The target is acyloxyacyl hydrolase from an unclassified member of the Pelagibacteraceae, possibly just one domain of it.

Target sequence: MKKYLLSLIIFVLSSNITISANSYSIFGGTYDYDDDNTTNLFGLNYHISNSEIDLINILTINPVIGGFITAESAYMFYGGFETNIGADSIYLNLSSSAGIYSNGDGKDLGNALQFKSEVNLFYSISKESRFGIGSHHISNAGLNSVNPGTNNYYLIYNRNF

Starting minibinder: FLFLFMWGDDPVEHLEDVIDSLKDAIKYFRKEKAEASPEEAETISLHIEKGKVLLRFTKFDLRALKRLQRAARRRERRAASGGGGRRAAAR

Structure prediction before any mutation:
């Protein structure tokens, strides 16, 4: 695992691509995959490319905000940063966010404050749109002794404004 | 740059591994820069600068996470003294 991490970091530092338009994503799939609380999820992300912060431009990262709901009325709203790696036609989208989770009738994650780590594989349909598959992990990062977490998998569509 | 790879059982260990890997990546790029043409060296310098900024952010994130975890443990100890506590989950 550690040896793959170095290669990934070298790749991240040297192979970023820039998407210079604001965009939105819609995604749908499976919440708490292959576990006791498996259900459906649906979500939205807004991707912000218009940043005036020099540090964000140097890091080649963009802000993202979003949220999802599940068929059991769990939900999360979150904000964070994302980066893209690969080629214009096929690339990885990596992000991390922090947010507020409510379990509704669904899985209790132990804390309202949660962190989401996400990876999407996008294939470009056109200059303005892409389709892909994705996954994210949600964890309270040990901010509560009860931290079951969840792994979610989905199809995702992204389009420029 | 907290949001990369908090996948796993131990987020502190993960961030420490990211820090070590960032240091190694910067070292790798410094070696490449020493043998590069002037144009290639400029590009490699941008990679090094990005790595340095991410290293600073990741170190800050690690310190912040440890502080938040300590505060959470104090809250759980106070709750246990007044009622009941919760056990840490591995995931």
């Amino acid at each position: 695992m550690k040896k793959y991490l170095l290669s990934l970091i070298i790749f991240v530092l040297s192979s970023n691509i820039t998407i210079s338009a604001n965009s939105y994503s819609i995604f749908g799939g499976t919440y708490d995959y292959d576990d006791d609380n498996t259900t459906n999820l649906f979500g939205l992300n807004y991707h912000i490319s218009n940043s005036e912060i020099d540090l964000i431009n140097i890091l080649t990262i963009n802000p993202v905000i979003g949220g999802f709901i599940t068929a059991e009325s769990a939900y999360m709203f979150y904000g964070g940063f994302e980066t893209n790696i690969g080629a214009d036609s096929i690339y990885l989208n990596l992000s991390s966010s922090a947010g507020i989770y409510s379990n509704g009738d669904g899985k209790d994650l132990g804390n309202a404050l949660q962190f989401k780590s996400e990876v999407n594989l996008f294939y470009s349909i056109s200059k303005e749109s892409r389709f892909g598959i994705g996954s994210h992990h949600i964890s309270n990062a040990g901010l509560n002794s009860v931290n079951p977490g969840t792994n979610n998998y989905y199809l995702i569509y992204n389009r420029n404004f | 740059f907290l949001f990369l790879f908090m996948w796993g059982d131990d987020p502190v260990e993960h961030l420490e591994d990211v820090i070590d890997s960032l240091k190694d990546a910067i070292k790798y790029f410094r070696k490449e820069k020493a043998e590069a043409s002037p144009e290639e060296a400029e590009t490699i310098s941008l990679h090094i600068e990005k790595g340095k900024v991410l290293l600073r952010f990741t170190k800050f994130d690690l310190r912040a996470l440890k502080r938040l975890q300590r505060a959470a443990r104090r809250r759980e100890r106070r709750a246990a003294s007044g009622g009941g506590g919760r056990r840490a989950a591995a995931r």

Every structure and outcome here is a computed prediction, not a laboratory measurement.

Q: Were the binder to carry F5P+M6F+L68A, how would it fare against the starting design?

A: Likely better, and this mutant becomes the incumbent. In the binder's opening loop, Pro5 keeps the old phenylalanine's contact with target Leu94 and trades Leu8 for Ser117 and Glu118. Phe6 only grazes the target, without methionine's backbone hydrogen bond to Ser117. In helix 2, Ala68 loosens the contact with target Leu143. Proline may stiffen the loop usefully, but no single swap can claim the credit.

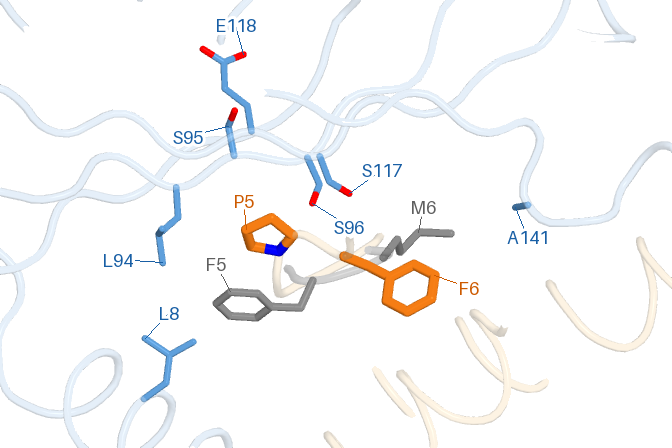
F5P and M6F near target Leu94, Ser117 and Glu118, with old side chains gray, new ones orange and target residues blue. The close-ups each come from a single predicted structure, whose polar contacts are dashed; only those that persist from model to model count as bonds in the text.

Q: Up, down or flat: what does H47Y do to predicted binding?

A: Up, so Tyr47 is carried forward. The histidine in helix 2 hydrogen-bonds to the backbone of target Leu13 and touches Ser14. Tyrosine gives up that bond and rests against both residues, suggesting that a broader ring suits this partly greasy spot.

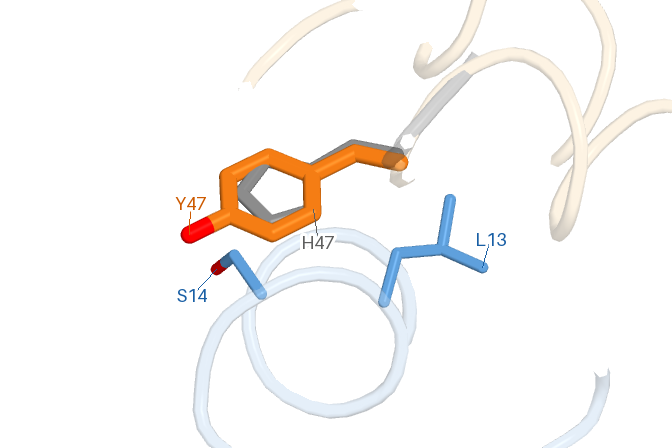
H47Y beside target Leu13 and Ser14.

Q: F1L+P5N+A72F: keep or toss?

A: Toss; predicted binding falls sharply. Leu1 loses the phenylalanine's contact with target Phe81. Asn5 hydrogen-bonds to the backbone of target Glu118 but leaves Leu94. In helix 2, Phe72 reaches beyond target Leu143 to Asn144 and Ser145, while binder Glu76 loses its bond to the Ser145 backbone. Any of the three swaps could be responsible.

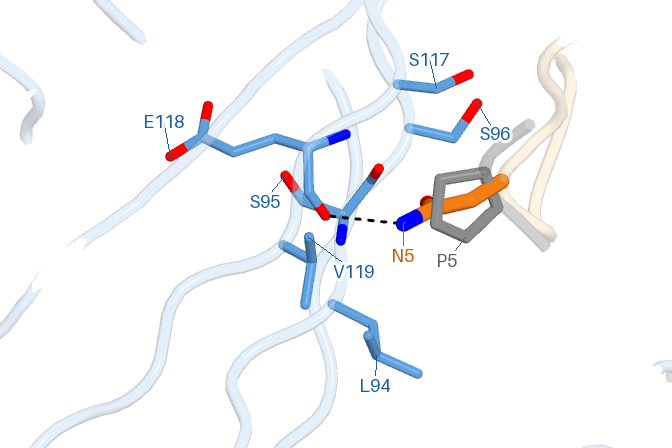
P5N near target Leu94, Ser117 and Glu118.

Q: How would a binder with R77A compare with the incumbent?

A: Likely worse. Neither arginine nor alanine at this helix 2 position touches the target steadily. Binder Lys50 moves its hydrogen bond from the backbone of target Val12 to that of Leu13, but the contacts offer no clear explanation.

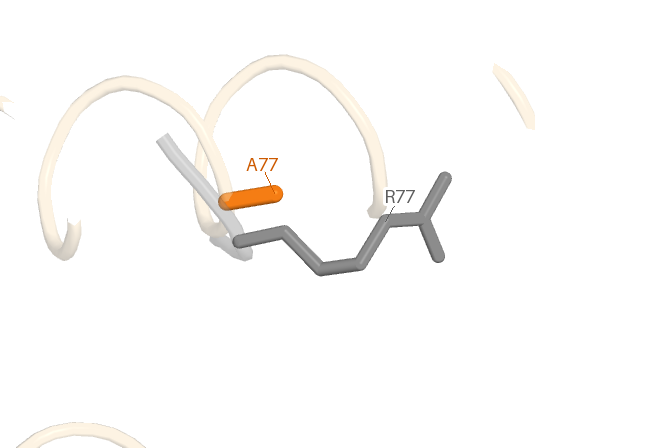
R77A, with no target residue close enough to draw.

Q: Does H14F send predicted binding up, down or nowhere?

A: Up, and this mutant is the new incumbent. Neither residue at this helix 1 position has a lasting target contact, so the effect is probably indirect. Binder Phe6 settles against target Ser139 and Ala141, and binder Ala68 against Leu143, although binder Leu4 and Trp7 lose some packing.

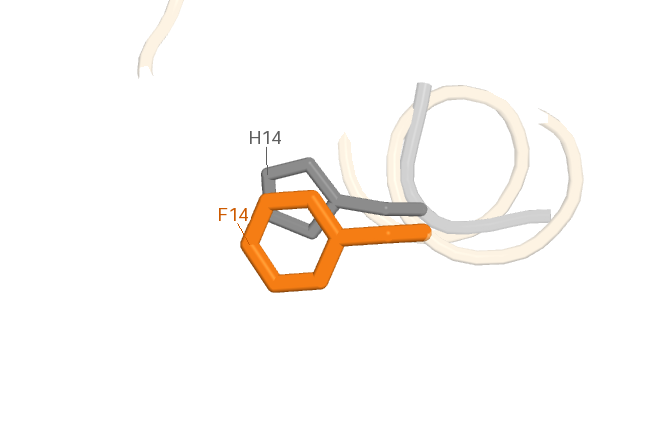
H14F, with no target residue near enough to show.

Q: Is P5Q one to keep or to toss?

A: Toss; the model expects much weaker binding. Gln5 retains proline's contacts with target Ser96 and Ser117 and even adds a hydrogen bond to the Ser95 backbone. As with Asn5, a new bond accompanies a poorer result. Proline's ring restricts the backbone, and that restraint may be worth more to this loop.

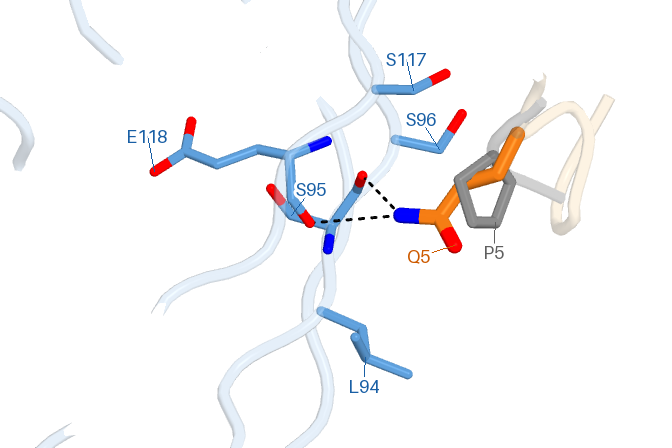
P5Q beside target Ser95, Ser96 and Ser117.

Q: With F1N+A68S, how would the binder fare?

A: Likely far worse than the incumbent. Position 1 has no steady target contact before or after, while polar Ser68 loses alanine's packing against target Leu143. The binder shifts, and its Pro5 and Phe6 lose their holds on target Ser117. Both swaps remove hydrophobic character, but their effects cannot be separated.

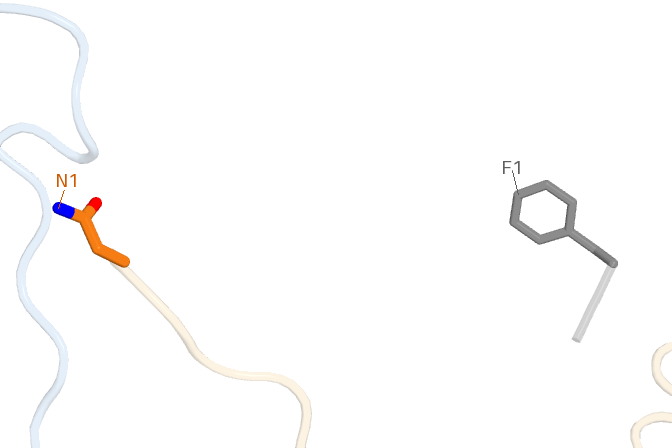
F1N, with the old binder laid onto the new pose and no target residue close enough to draw.

Q: Up, down or flat for G51E?

A: Flat, by prediction, so the incumbent stays. Glycine in helix 2 only brushes target Leu13, whereas glutamate lies against Val12 in a shifted pose. Binder Phe14 and Asp17 pick up target Tyr4, and Asp17 forms a salt bridge with target Lys3. Helix 1 meanwhile loses packing on target Leu5 and Ile9, so gains and losses may cancel.

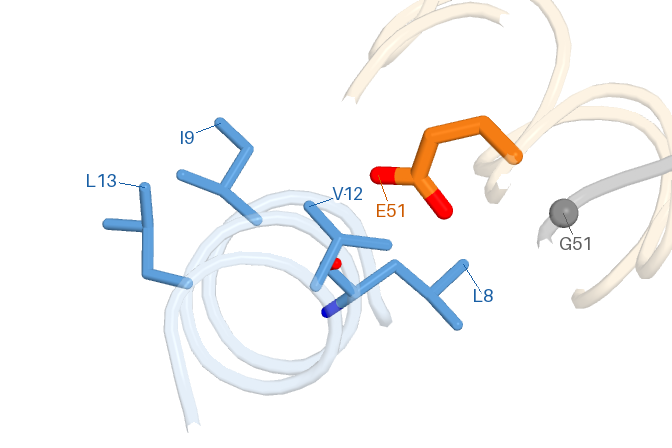
G51E near target Val12 and Leu13.

Q: Keep or toss A25N?

A: Toss; computed binding is much poorer. Ala25, in helix 1, lightly touches target Leu6, Ile9, Ile10 and Leu13. Asparagine presses on Leu6 and Ile10, but binder Tyr28 comes off Ile10, and binder Phe29 and Tyr47 come off Leu13. A larger, polar group probably wedges this hydrophobic seam apart.

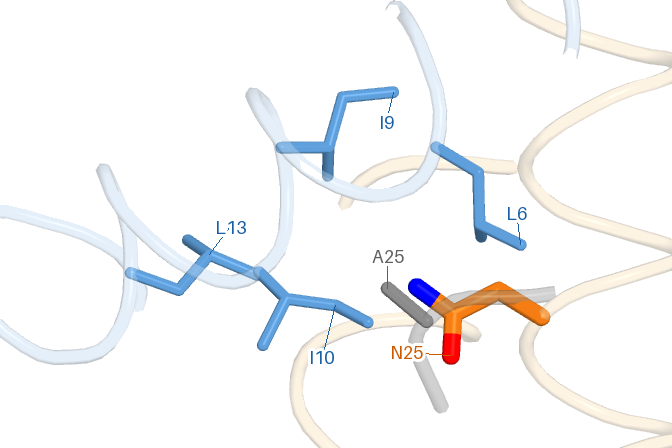
A25N among target Leu6, Ile9, Ile10 and Leu13.

Q: Were the binder to carry Q69R, where would it stand?

A: Likely far below the incumbent. Gln69, in helix 2, hydrogen-bonds to the backbone of target Ala141. Arginine leans on Leu143 instead, and binder Phe6 loses target Ser139 and Ala141. Glutamine's shorter, neutral side chain seems better placed to pin this target loop.

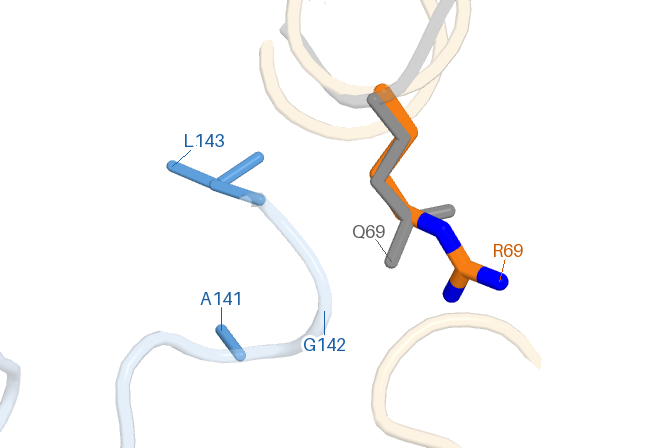
Q69R beside target Ala141, Gly142 and Leu143.

Q: Which way does A25G move predicted binding, if at all?

A: Down, though less steeply than A25N. Glycine still skims target Leu6 and Ile10 but no longer reaches Ile9 or Leu13. Removing the methyl group probably leaves a gap and makes the helix less stable. The site appears to need a side chain that is small and nonpolar.

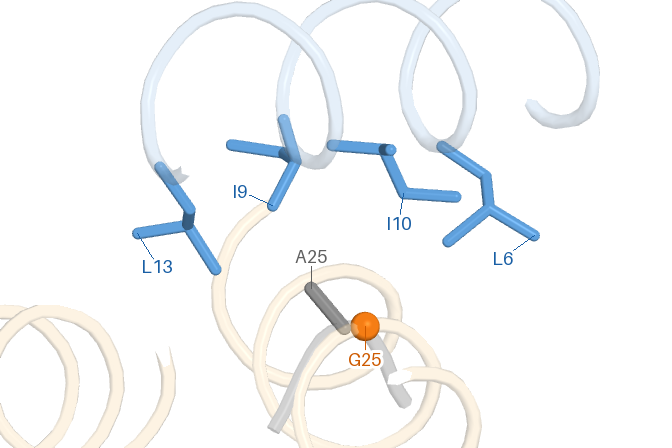
A25G facing target Leu6, Ile9, Ile10 and Leu13.

Q: E49M: keep it or toss it?

A: Toss; predicted binding worsens greatly. Methionine turns the helix 2 glutamate's glancing touch on target Ile58 into real packing. That looks like a good hydrophobic match, and the contacts do not explain the loss.

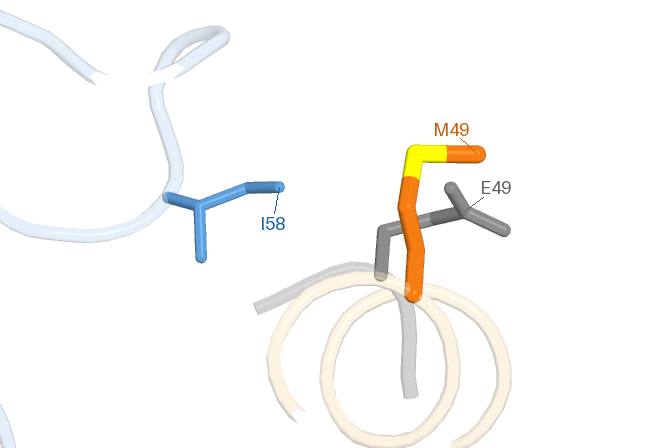
E49M next to target Ile58.

Q: How would A25R+K50E fare relative to the incumbent?

A: Likely far worse. Arg25 only grazes target Leu6 and Ile10, and binder Asp24, Tyr28 and Phe29 lose their packing on that pair. In helix 2, Glu50 keeps lysine's contact with target Ile58 but not with Leu13. Crowding at position 25 would echo A25N, though the charge reversal at 50 may also contribute.

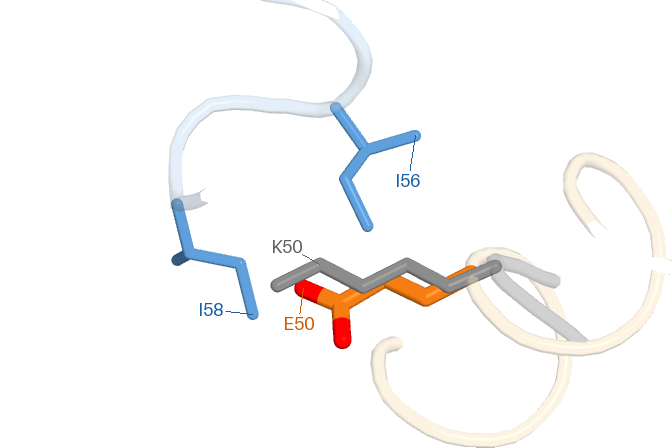
K50E near target Ile56 and Ile58, with the old binder laid onto the new pose.

Q: Up, down or flat with D17M+L46R?

A: Up, according to the model, and both swaps join the incumbent. In helix 1, Met17 abandons aspartate's salt bridge with target Lys2 and just brushes Leu5. In helix 2, Arg46 touches target Ile58 as lightly as leucine does. These contacts neither explain the gain nor assign it to one swap, but the salt bridge appears dispensable.

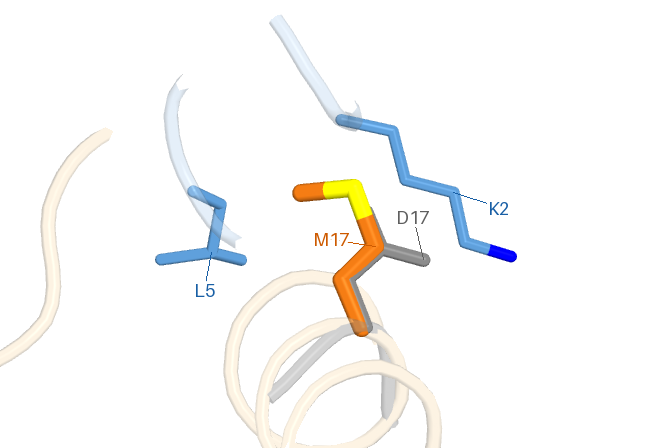
D17M near target Lys2 and Leu5.

Q: Keep or toss F6Y+E76R?

A: Toss; binding is expected to be far weaker. Tyr6 keeps the backbone bond to target Ser117, hydrogen-bonds to Ser139 and touches His137, but loses phenylalanine's packing on Phe115 and Ala141. In helix 2, Arg76 still touches target Ser145 but forfeits glutamate's hydrogen bonds to its side chain and backbone. Binder Phe1 and Phe3 lose contacts too. Either swap could account for the fall.

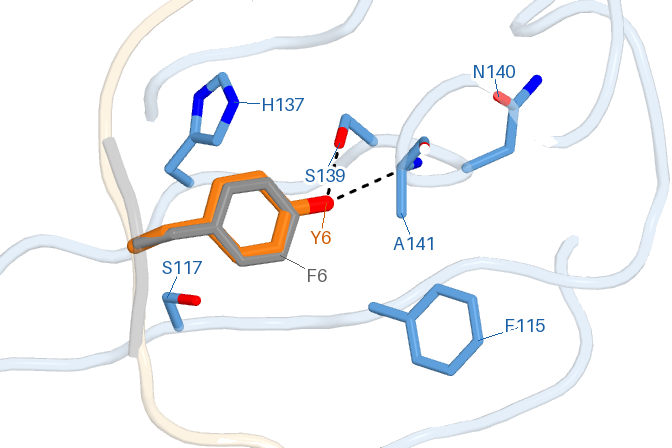
F6Y among target Phe115, Ser117, His137, Ser139 and Ala141.

The best design overall carries F5P+M6F+H14F+D17M+L46R+H47Y+L68A. It is predicted to bind far better than the starting design, with a confidently modelled interface.

Final sequence: FLFLPFWGDDPVEFLEMVIDSLKDAIKYFRKEKAEASPEEAETISRYIEKGKVLLRFTKFDLRALKRAQRAARRRERRAASGGGGRRAAAR

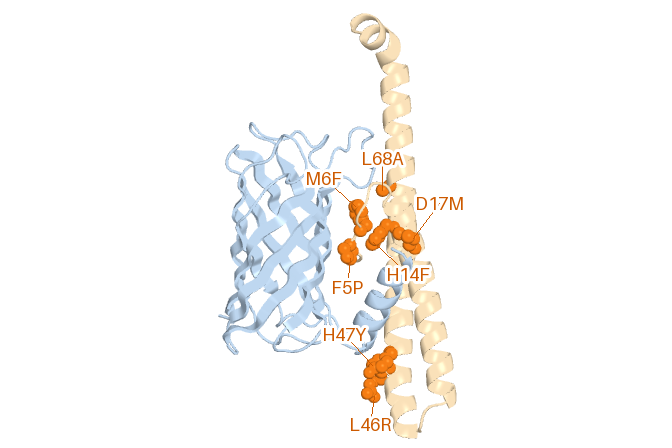
The final complex, with the target pale blue, the binder pale orange and the side chains that differ from the start as orange spheres.

Along the target's strands, the predictions favor a restrained, aromatic binder loop. Pro5 lies against target Ser96 and Ser117, flanked by Phe1, Phe3, Phe6 and Trp7, which together cover target Phe81, Phe115, Val119 and His137. Backbone hydrogen bonds to Ser96 and Ser117 secure it.

On the target's greasy helix, from Leu5 to Leu13, they favor close hydrophobic packing by binder Val18, Leu22, Tyr28, Phe29 and Tyr47, with little Ala25 leaving room for the rest. Binder Val53, Leu54 and Phe57 offer similar chemistry to the target loop around Leu55 and Leu59, while Lys50 spans target Leu13 and Ile58.

At the target loop from Ala141 to Ser145, the best design sets Ala68 and Ala72 against Leu143, with binder Gln69 and Glu76 hydrogen-bonding to Ala141 and Ser145.

The predictions argue against polar amides in place of binder Pro5, growing or shrinking Ala25, arginine at 69, methionine at 49 and alanine at 77. They also caution against counting on one added contact, since several mutants gain a hydrogen bond or new packing and still fare worse.